Designing a minibinder for a probable archaeal thymidylate kinase

The target is a probable thymidylate kinase from Archaea: MFIVFEGIDGSGKSTIARRIAKHLSSLGHDIFLTEEPTTTWMGKDVRRAIEEEKNPLSQALLFFADRAEHVEAIKKNLEDGKIVISDRYVYSTFAYQGAQMEKLMPLDKALKWLEGVYEPMRLDPDMVILLKIEPRRGLDFVNTRDFKEKFEREEFLERVQDIYMDLADKYGFFVVDSNRNLNEVYEDVRKIIDDRI

The starting minibinder is: SKLLWLSYFLSDPFAARGFRVAMADPDASDEEKVRRFREGAREARREEEAEIGPFGDEDDEDGIGGVMLRTLADLEEDFRAALRLLR

A model of the two together, with the target as the first chain:
């Protein structure tokens, strides 16, 4: 079983994924818990490209290079009988890089290209959990005076969330409201997964 | 933008705790902020492991299953980048 967690920054995604991994392990399952970008040298180059604000096409292609190797590791763990849990996957690239590329071309054209690059390495998850949250909650404790930059971040993440909601309809994601207490969010996600494993 | 990168970094709960502890005194030296980040992130990890048990890492054979996640050292490296962005 291949389970993916998706969501914009500040959704609690990483915490929920870790807690689900521990829960499933306590039930006797073998777990492979991973993330994208990966911890490999290719994933580190992705993180550097994001930090240095490289061209969206460069970021997308680096994500796919990292993902091509990551998919091989995921397949091996699935063949070994493990449940694979990934914190982010290709849908992050569709949403984030799609939103960035929309400034250069129509979104439909951007998504068609991104989906085309994905096709040779395609591995469809059994479940995708989308944690939905208001974008403003992610940086409340960062003190910045650049009001224009803060507004631009919120606007961008609103667009990423809108694209995620379109992907949820297209690919059949389980959408969970994350604007609640972490334990309430966890229990809803746990029930969805427990009902289907 | 710089805030998008920071938002990405701070979505990790150990990074978020480390950042809060480090930036509690914004006038501290970068070296002191890094030390406080490391302490805060490590404490957050300890608290989670006390609640739900240890996660494995590449060096922890007693952990849960296979794990391919960023280490505290990786998060510290990212925090140094955050300090550059906030100048």
């Amino acid at each position: 079983m291949f389970i993916v967690f998706e969501g914009i920054d500040g959704s609690g995604k990483s915490t929920i994924a870790r807690r689900i991994a521990k829960h499933l392990s306590s039930l006797g399952h073998d777990i492979f818990l991973t993330e994208e970008p990966t911890t490999t040298w290719m994933g580190k180059d992705v993180r550097r490209a994001i930090e240095e604000e490289k061209n969206p096409l460069s970021q997308a292609l680096l994500f796919f290079a990292d993902r091509a190797e990551h998919v091989e590791a995921i397949k091996k763990n699935l063949e070994d009988g493990k449940i694979v849990i990934s914190d982010r996957y290709v849908y992050s690239t569709f949403a984030y890089q799609g939103a960035q590329m929309e400034k250069l071309m129509p979104l439909d054209k951007a998504l068609k290209w991104l989906e085309g690059v994905y096709e040779p390495m395609r591995l469809d998850p059994d479940m995708v959990i989308l944690l939905k949250i208001e974008p403003r909650r992610g940086l409340d404790f960062v003190n910045t005076r650049d009001f224009k930059e803060k507004f631009e971040r919120e606007e961008f993440l609103e667009r990423v969330q809108d694209i995620y909601m379109d992907l949820a309809d297209k690919y059949g994601f389980f959408v969970v409201d994350s604007n609640r207490n972490l334990n309430e969010v966890y229990e809803d996600v746990r029930k969805i997964i427990d009902d289907r494993i | 933008s710089k805030l998008l990168w920071l938002s990405y970094f701070l979505s990790d709960p150990f990074a978020a705790r480390g950042f809060r502890v480090a930036m509690a005194d914004p006038d501290a030296s970068d070296e002191e902020k890094v030390r406080r980040f490391r302490e805060g992130a490590r404490e957050a990890r300890r608290e989670e492991e006390a609640e739900i048990g240890p996660f494995g890492d590449e060096d922890d054979e007693d952990g849960i299953g296979g794990v391919m996640l960023r280490t505290l050292a990786d998060l510290e490296e990212d925090f140094r980048a955050a300090l550059r962005l906030l100048r």

All structures and binding effects here are computed, not measured, and reflect a structure prediction model's judgement of the interface.

Round 1. What happens with serine in place of Pro54, whose backbone hydrogen-bonds to target Lys22, and glutamine in place of Asp74, which grazes target Lys44? Prediction: The variant ranks lower than its parent, the starting design, which is kept. Ser54 only brushes Lys22, and Gln74 brushes target Thr39. Binder Ile52 also loses its contact with Lys22, so a looser hold on that lysine may be the cause.

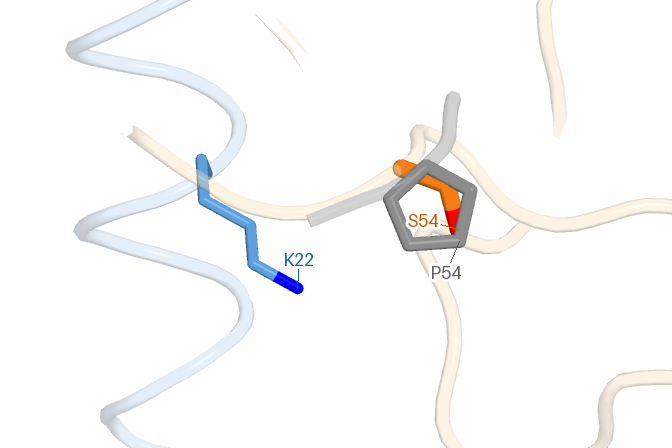
Serine in place of Pro54 near target Lys22, with the old side chain gray, the new one orange and target residues blue. Only one of the repeated predictions is pictured each time, with dashes for its possible hydrogen bonds; some don't hold up in repeat predictions, and the text doesn't count them.

Round 2. Does binding change with arginine in place of Asp12, which forms a salt bridge with target Arg18, and tryptophan in place of Phe55, which lies against target Arg18, Lys22 and Leu33? Prediction: Binding is predicted to be weaker, and the parent stays. Arg12 pairs with target Glu35 but sits near the positive target Arg47, while Trp55 loses Leu33. Either charge repulsion or poorer packing could contribute.

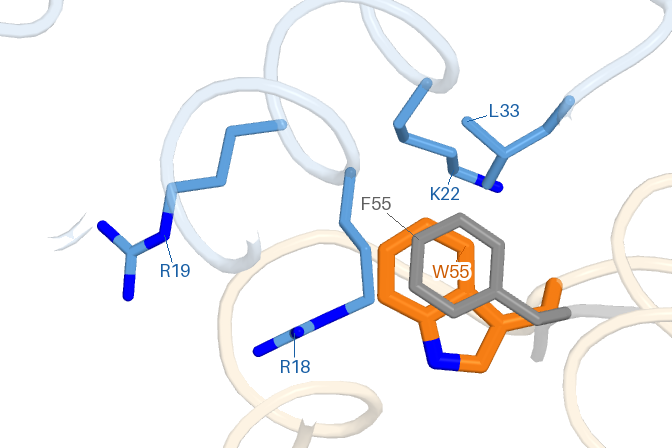
Tryptophan in place of Phe55, with target Arg18, Arg19, Lys22 and Leu33.

Round 3. Binder Leu3 touches target Thr144, Glu149, Lys150 and Arg153, while binder Leu69 touches target Arg18 and Leu33 through Glu35. What about phenylalanine in place of Leu3 and valine in place of Leu69? Prediction: The pair ranks lower and is dropped. Phe3 trades Thr144 and Lys150 for target Glu152, and Val69 makes only glancing contacts. Leucine may fit these sites better than a rigid ring or a shorter branch.

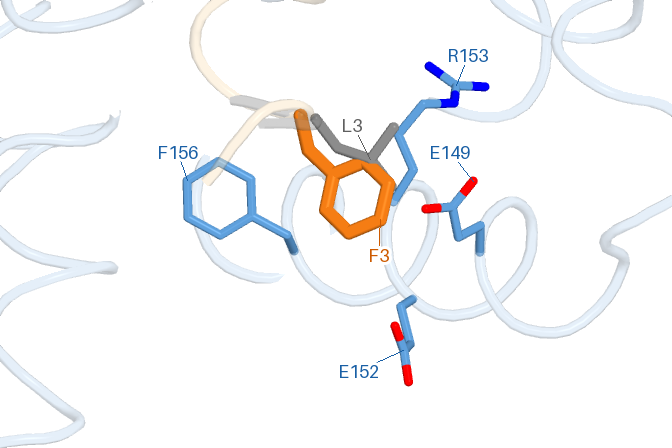
Phenylalanine in place of Leu3 near target Glu149, Glu152, Arg153 and Phe156, with the old binder overlaid on the new pose.

Round 4. How does the design fare with alanine in place of Ile64, which rests on target Lys22, and lysine in place of Arg70, which forms a salt bridge with target Glu35 beside target Arg47? Prediction: It ranks about the same, so the parent stays. Ala64 has no lasting contact. Lys70 keeps a backbone hydrogen bond to Glu35 but loses both the salt bridge and the close approach to Arg47, so lost attraction and relieved repulsion may cancel.

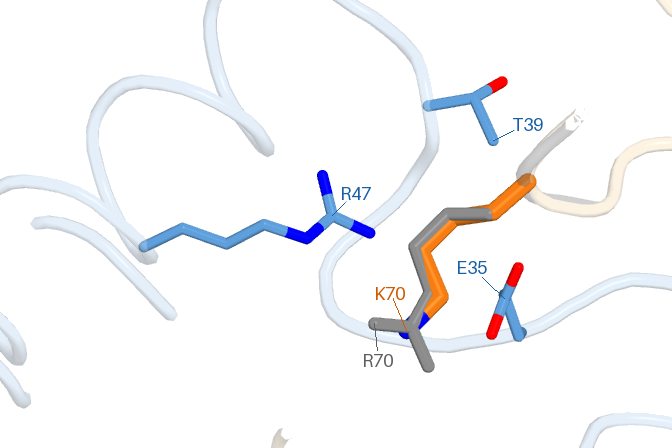
Lysine in place of Arg70, with target Glu35, Thr39 and Arg47.

Round 5. What follows from proline in place of Leu4, which nestles against target Arg153, Phe156 and Leu157, and leucine in place of Val67, which skims target Leu33? Prediction: Predicted binding is far weaker, and neither mutation is kept. The binder cannot be placed reliably, so its contacts are unknown. Proline plausibly disrupts the first helix and removes a hydrophobic anchor, though its effect is not isolated.

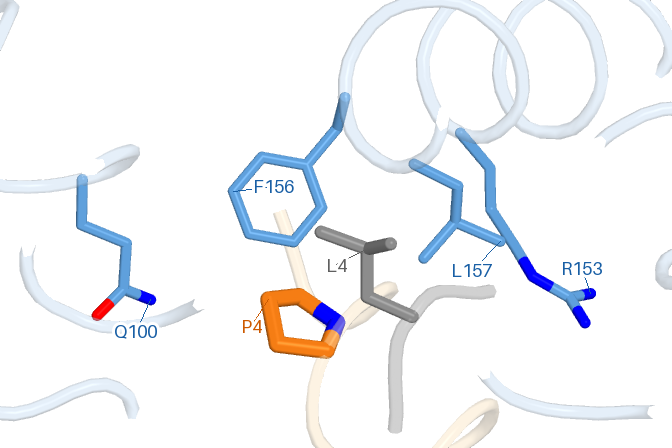
Proline in place of Leu4, with target Gln100, Arg153, Phe156 and Leu157.

Round 6. Binder Leu69 lies against target Arg18 and the Leu33 to Glu35 strand, and binder Asp74 just reaches target Lys44. What comes of asparagine in place of Leu69 and glutamine in place of Asp74? Prediction: This variant ranks far lower and is discarded. No dependable binding arrangement emerges. Gln74 also appears in the milder setback of round 1, which suggests, without proving, that a polar residue at position 69 is the larger problem.

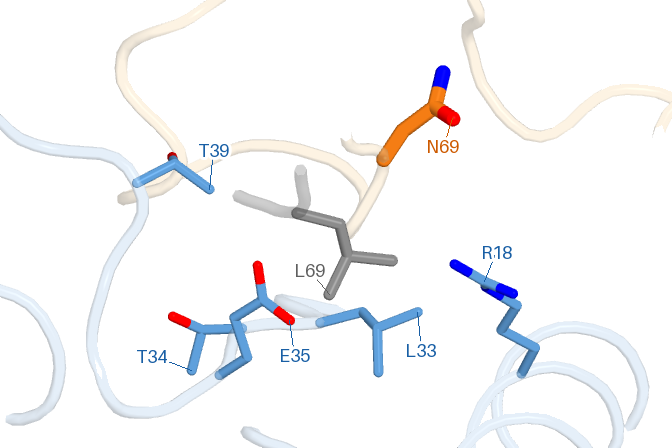
Asparagine in place of Leu69, with target Arg18, Leu33, Thr34 and Glu35.

Round 7. What is the effect of valine in place of Leu3, which contacts target Thr144, Glu149, Lys150 and Arg153, and arginine in place of Met68, which contacts target Phe32, Thr34 and Thr38? Prediction: Predicted binding is essentially unchanged, and the parent remains. Val3 sits against target Arg153 and Phe156. Arg68 keeps Phe32, Thr34 and a backbone hydrogen bond with target Leu33, perhaps because its long stem can stand in for methionine.

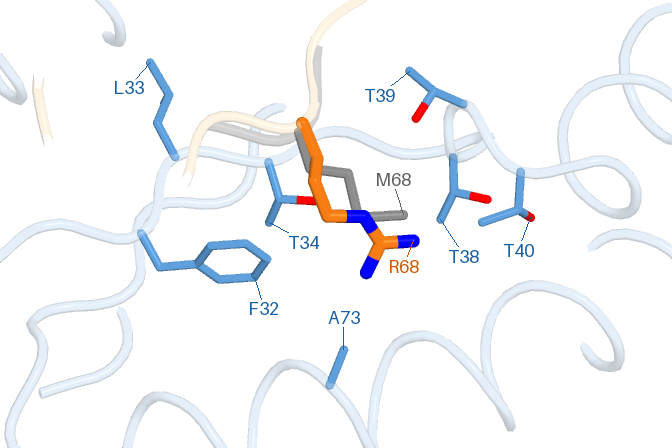
Arginine in place of Met68, with target Phe32, Leu33, Thr34 and Thr38.

Round 8. What about histidine in place of Val67, which only skims target Leu33, and lysine in place of Thr71, which has no consistent target contact? Prediction: The design ranks higher and becomes the parent. His67 lies along target Leu33, Thr34 and Glu35, hydrogen-bonding to Glu35 and the Leu33 backbone, while Lys71 forms a salt bridge with Glu35. Together they probably supply the polar partners this strand favors, outweighing a lost backbone bond between binder Gly66 and Leu33.

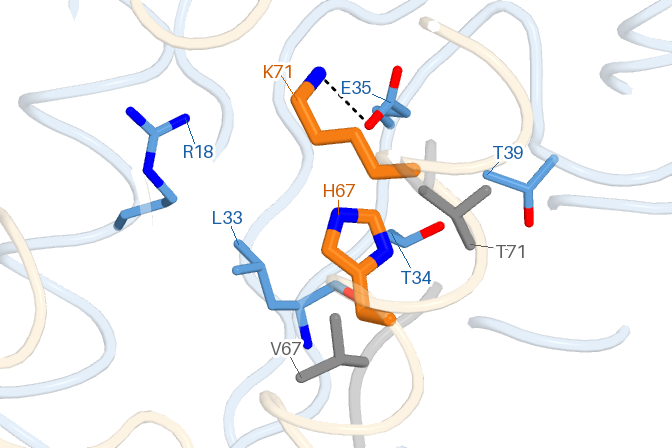
Histidine in place of Val67 and lysine in place of Thr71, with target Leu33, Thr34 and Glu35.

Round 9. Binder Glu48 forms a salt bridge with target Arg18, as binder Arg84 does with target Glu51. What happens with glutamine in place of both Glu48 and Arg84? Prediction: Far weaker binding is predicted, so the parent stands. Gln48 only grazes target Thr15 and Arg18, Gln84 makes no stable contact, and the binder shifts on the target. One or both charge pairs likely help hold it in position.

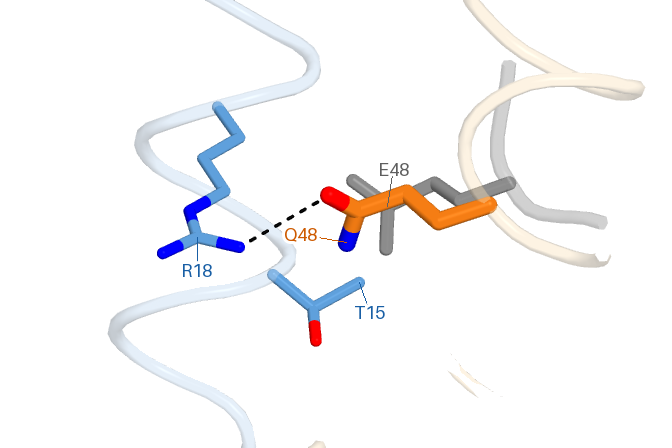
Glutamine in place of Glu48, with target Thr15 and Arg18.

Round 10. How does the interface respond to alanine in place of Ile52, which leans on target Arg19 and Lys22, and lysine in place of Glu77, the salt-bridge partner of target Lys44? Prediction: The result ranks far lower and is set aside. Ala52 scarcely reaches either neighbor, and Lys77 puts a positive charge beside Lys44. Lost packing and new repulsion may both count against it.

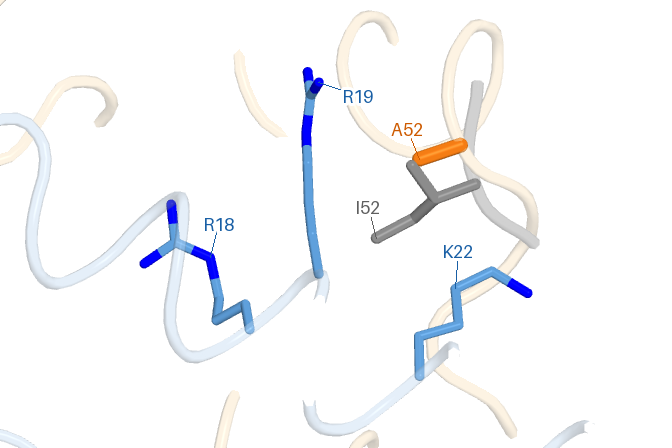
Alanine in place of Ile52, with target Arg18, Arg19 and Lys22.

Round 11. What follows from glutamine in place of Phe14, which rests against target Arg18, and asparagine in place of Arg20, which rests against target Phe141? Prediction: The ranking is about level, and the parent is retained. Gln14 brushes Arg18, and Asn20 has no steady partner. These contacts may be dispensable, or a new salt bridge between binder Glu48 and target Arg19 may compensate.

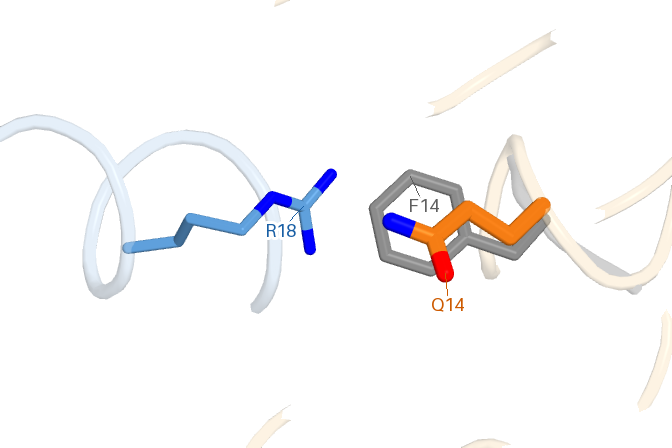
Glutamine in place of Phe14, with target Arg18.

Round 12. Binder Glu48 and Asp78 form salt bridges with target Arg18 and Arg47, respectively. What comes of aspartate in place of Glu48 and glutamate in place of Asp78? Prediction: Predicted binding is much weaker, and both mutations are dropped. Both bridges survive and Asp48 adds one to target Arg19, but Glu78 approaches the negative target Glu51, and binder Leu3 and Leu4 lose some packing. Side-chain length may matter, although these contacts do not fully explain so large a fall.

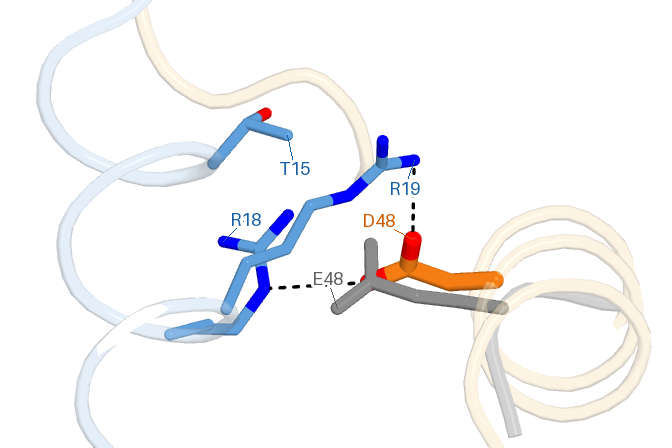
Aspartate in place of Glu48, with target Thr15, Arg18 and Arg19.

Round 13. Does binding change with isoleucine in place of Met68, which now lies on target Arg18, and arginine in place of Ala81, which touches target Glu51? Prediction: Predicted binding is stronger, and both mutations pass into the new parent. Ile68 stays on Arg18, while Arg81 lies against target Arg48 and forms a salt bridge with Glu51. The added charge pair is a plausible reason, but neither mutation is tested alone.

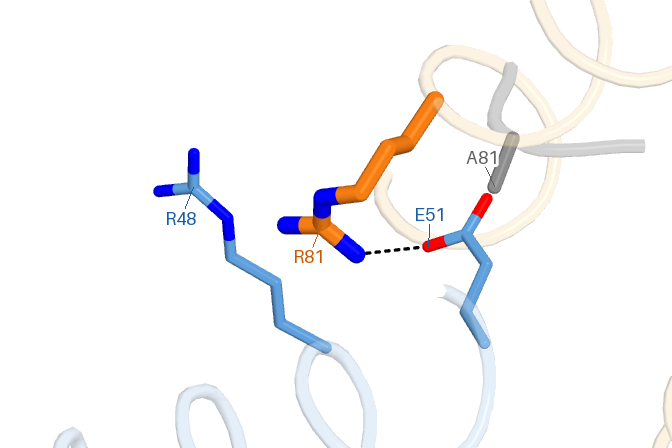
Arginine in place of Ala81, with target Arg48 and Glu51.

Round 14. What happens on returning to valine in place of His67, which hydrogen-bonds to target Leu33 and Glu35, and threonine in place of Lys71, which pairs with Glu35? Prediction: The reversal ranks far lower, leaving the parent intact. Val67 touches only Leu33, Thr71 makes no lasting contact, and binder Ser7 loses its hydrogen bonds to target Asp9 and Arg153. This supports the idea that His67 and Lys71 together secure the binder on the target strand.

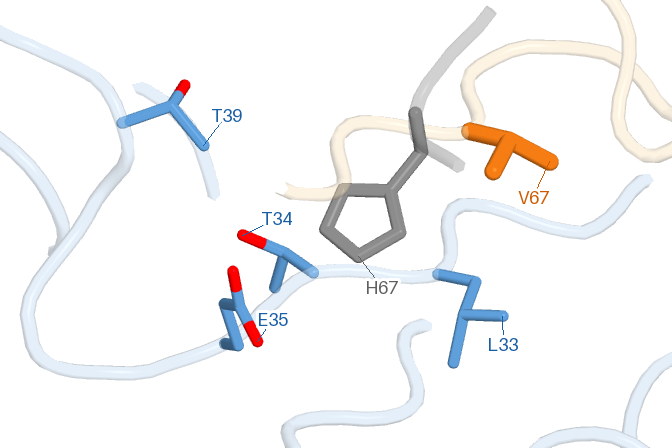
Valine in place of His67, with target Leu33, Thr34, Glu35 and Thr39.

Round 15. How does the design fare with tryptophan in place of Arg20, now in only light contact with target Phe141, and asparagine in place of Lys71, the salt-bridge partner of target Glu35? Prediction: It ranks far below the parent and is not kept. Its placement is too uncertain to reveal contacts. Losing the lysine's charge would be consistent with round 14, but the bulky tryptophan could also interfere.

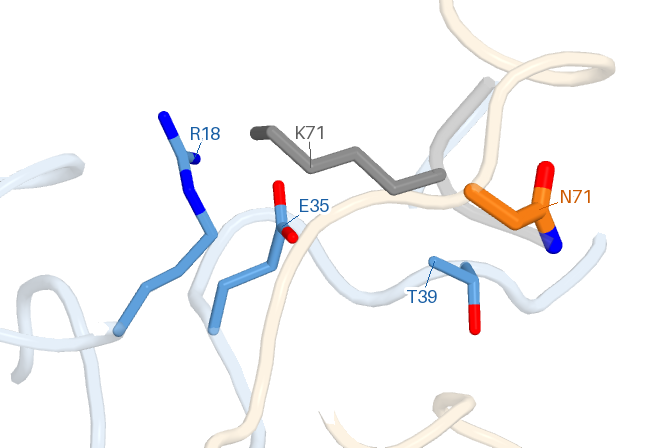
Asparagine in place of Lys71 near target Arg18, Glu35 and Thr39, with the variant overlaid on the earlier design's pose.

The best design overall comes from round 13 and carries His67, Ile68, Lys71 and Arg81. It ranks far higher than the start, and its interface is predicted with confidence.

Its sequence is: SKLLWLSYFLSDPFAARGFRVAMADPDASDEEKVRRFREGAREARREEEAEIGPFGDEDDEDGIGGHILRKLADLEEDFRRALRLLR

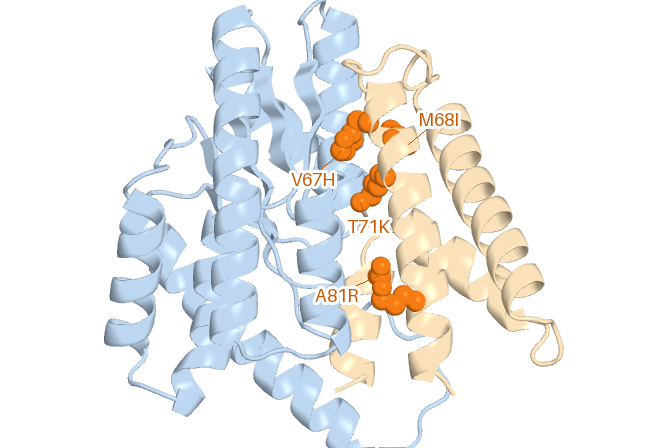
The whole final complex, with the target pale blue, the binder pale orange and side chains that differ from the start as orange spheres.

What does this target want from a binder? The predictions favor polar partners for the target's Leu33 to Glu35 strand, best supported by the pairing of histidine at binder position 67 with lysine at 71. They also favor complementary charges: binder Asp12 and Glu48 facing target Arg18, binder Glu77 facing target Lys44, binder Asp74 and Asp78 facing target Arg47, and binder Arg81 facing target Glu51. Hydrophobic packing comes from binder Leu3 and Leu4 around target Arg153, binder Ile52 against target Arg19 and Lys22, and binder Ile68 against target Arg18. Keeping leucine at binder position 69 also appears favorable.

The predictions disfavor neutralizing or reversing those charges, swapping the acid lengths at binder positions 48 and 78, shrinking Ile52, and placing proline at position 4. Binder positions 14, 64, 68 and 70 seem more tolerant, while position 3 accepts valine and position 20 asparagine in the combinations tried. Because every round pairs two mutations, each single-position preference remains an inference.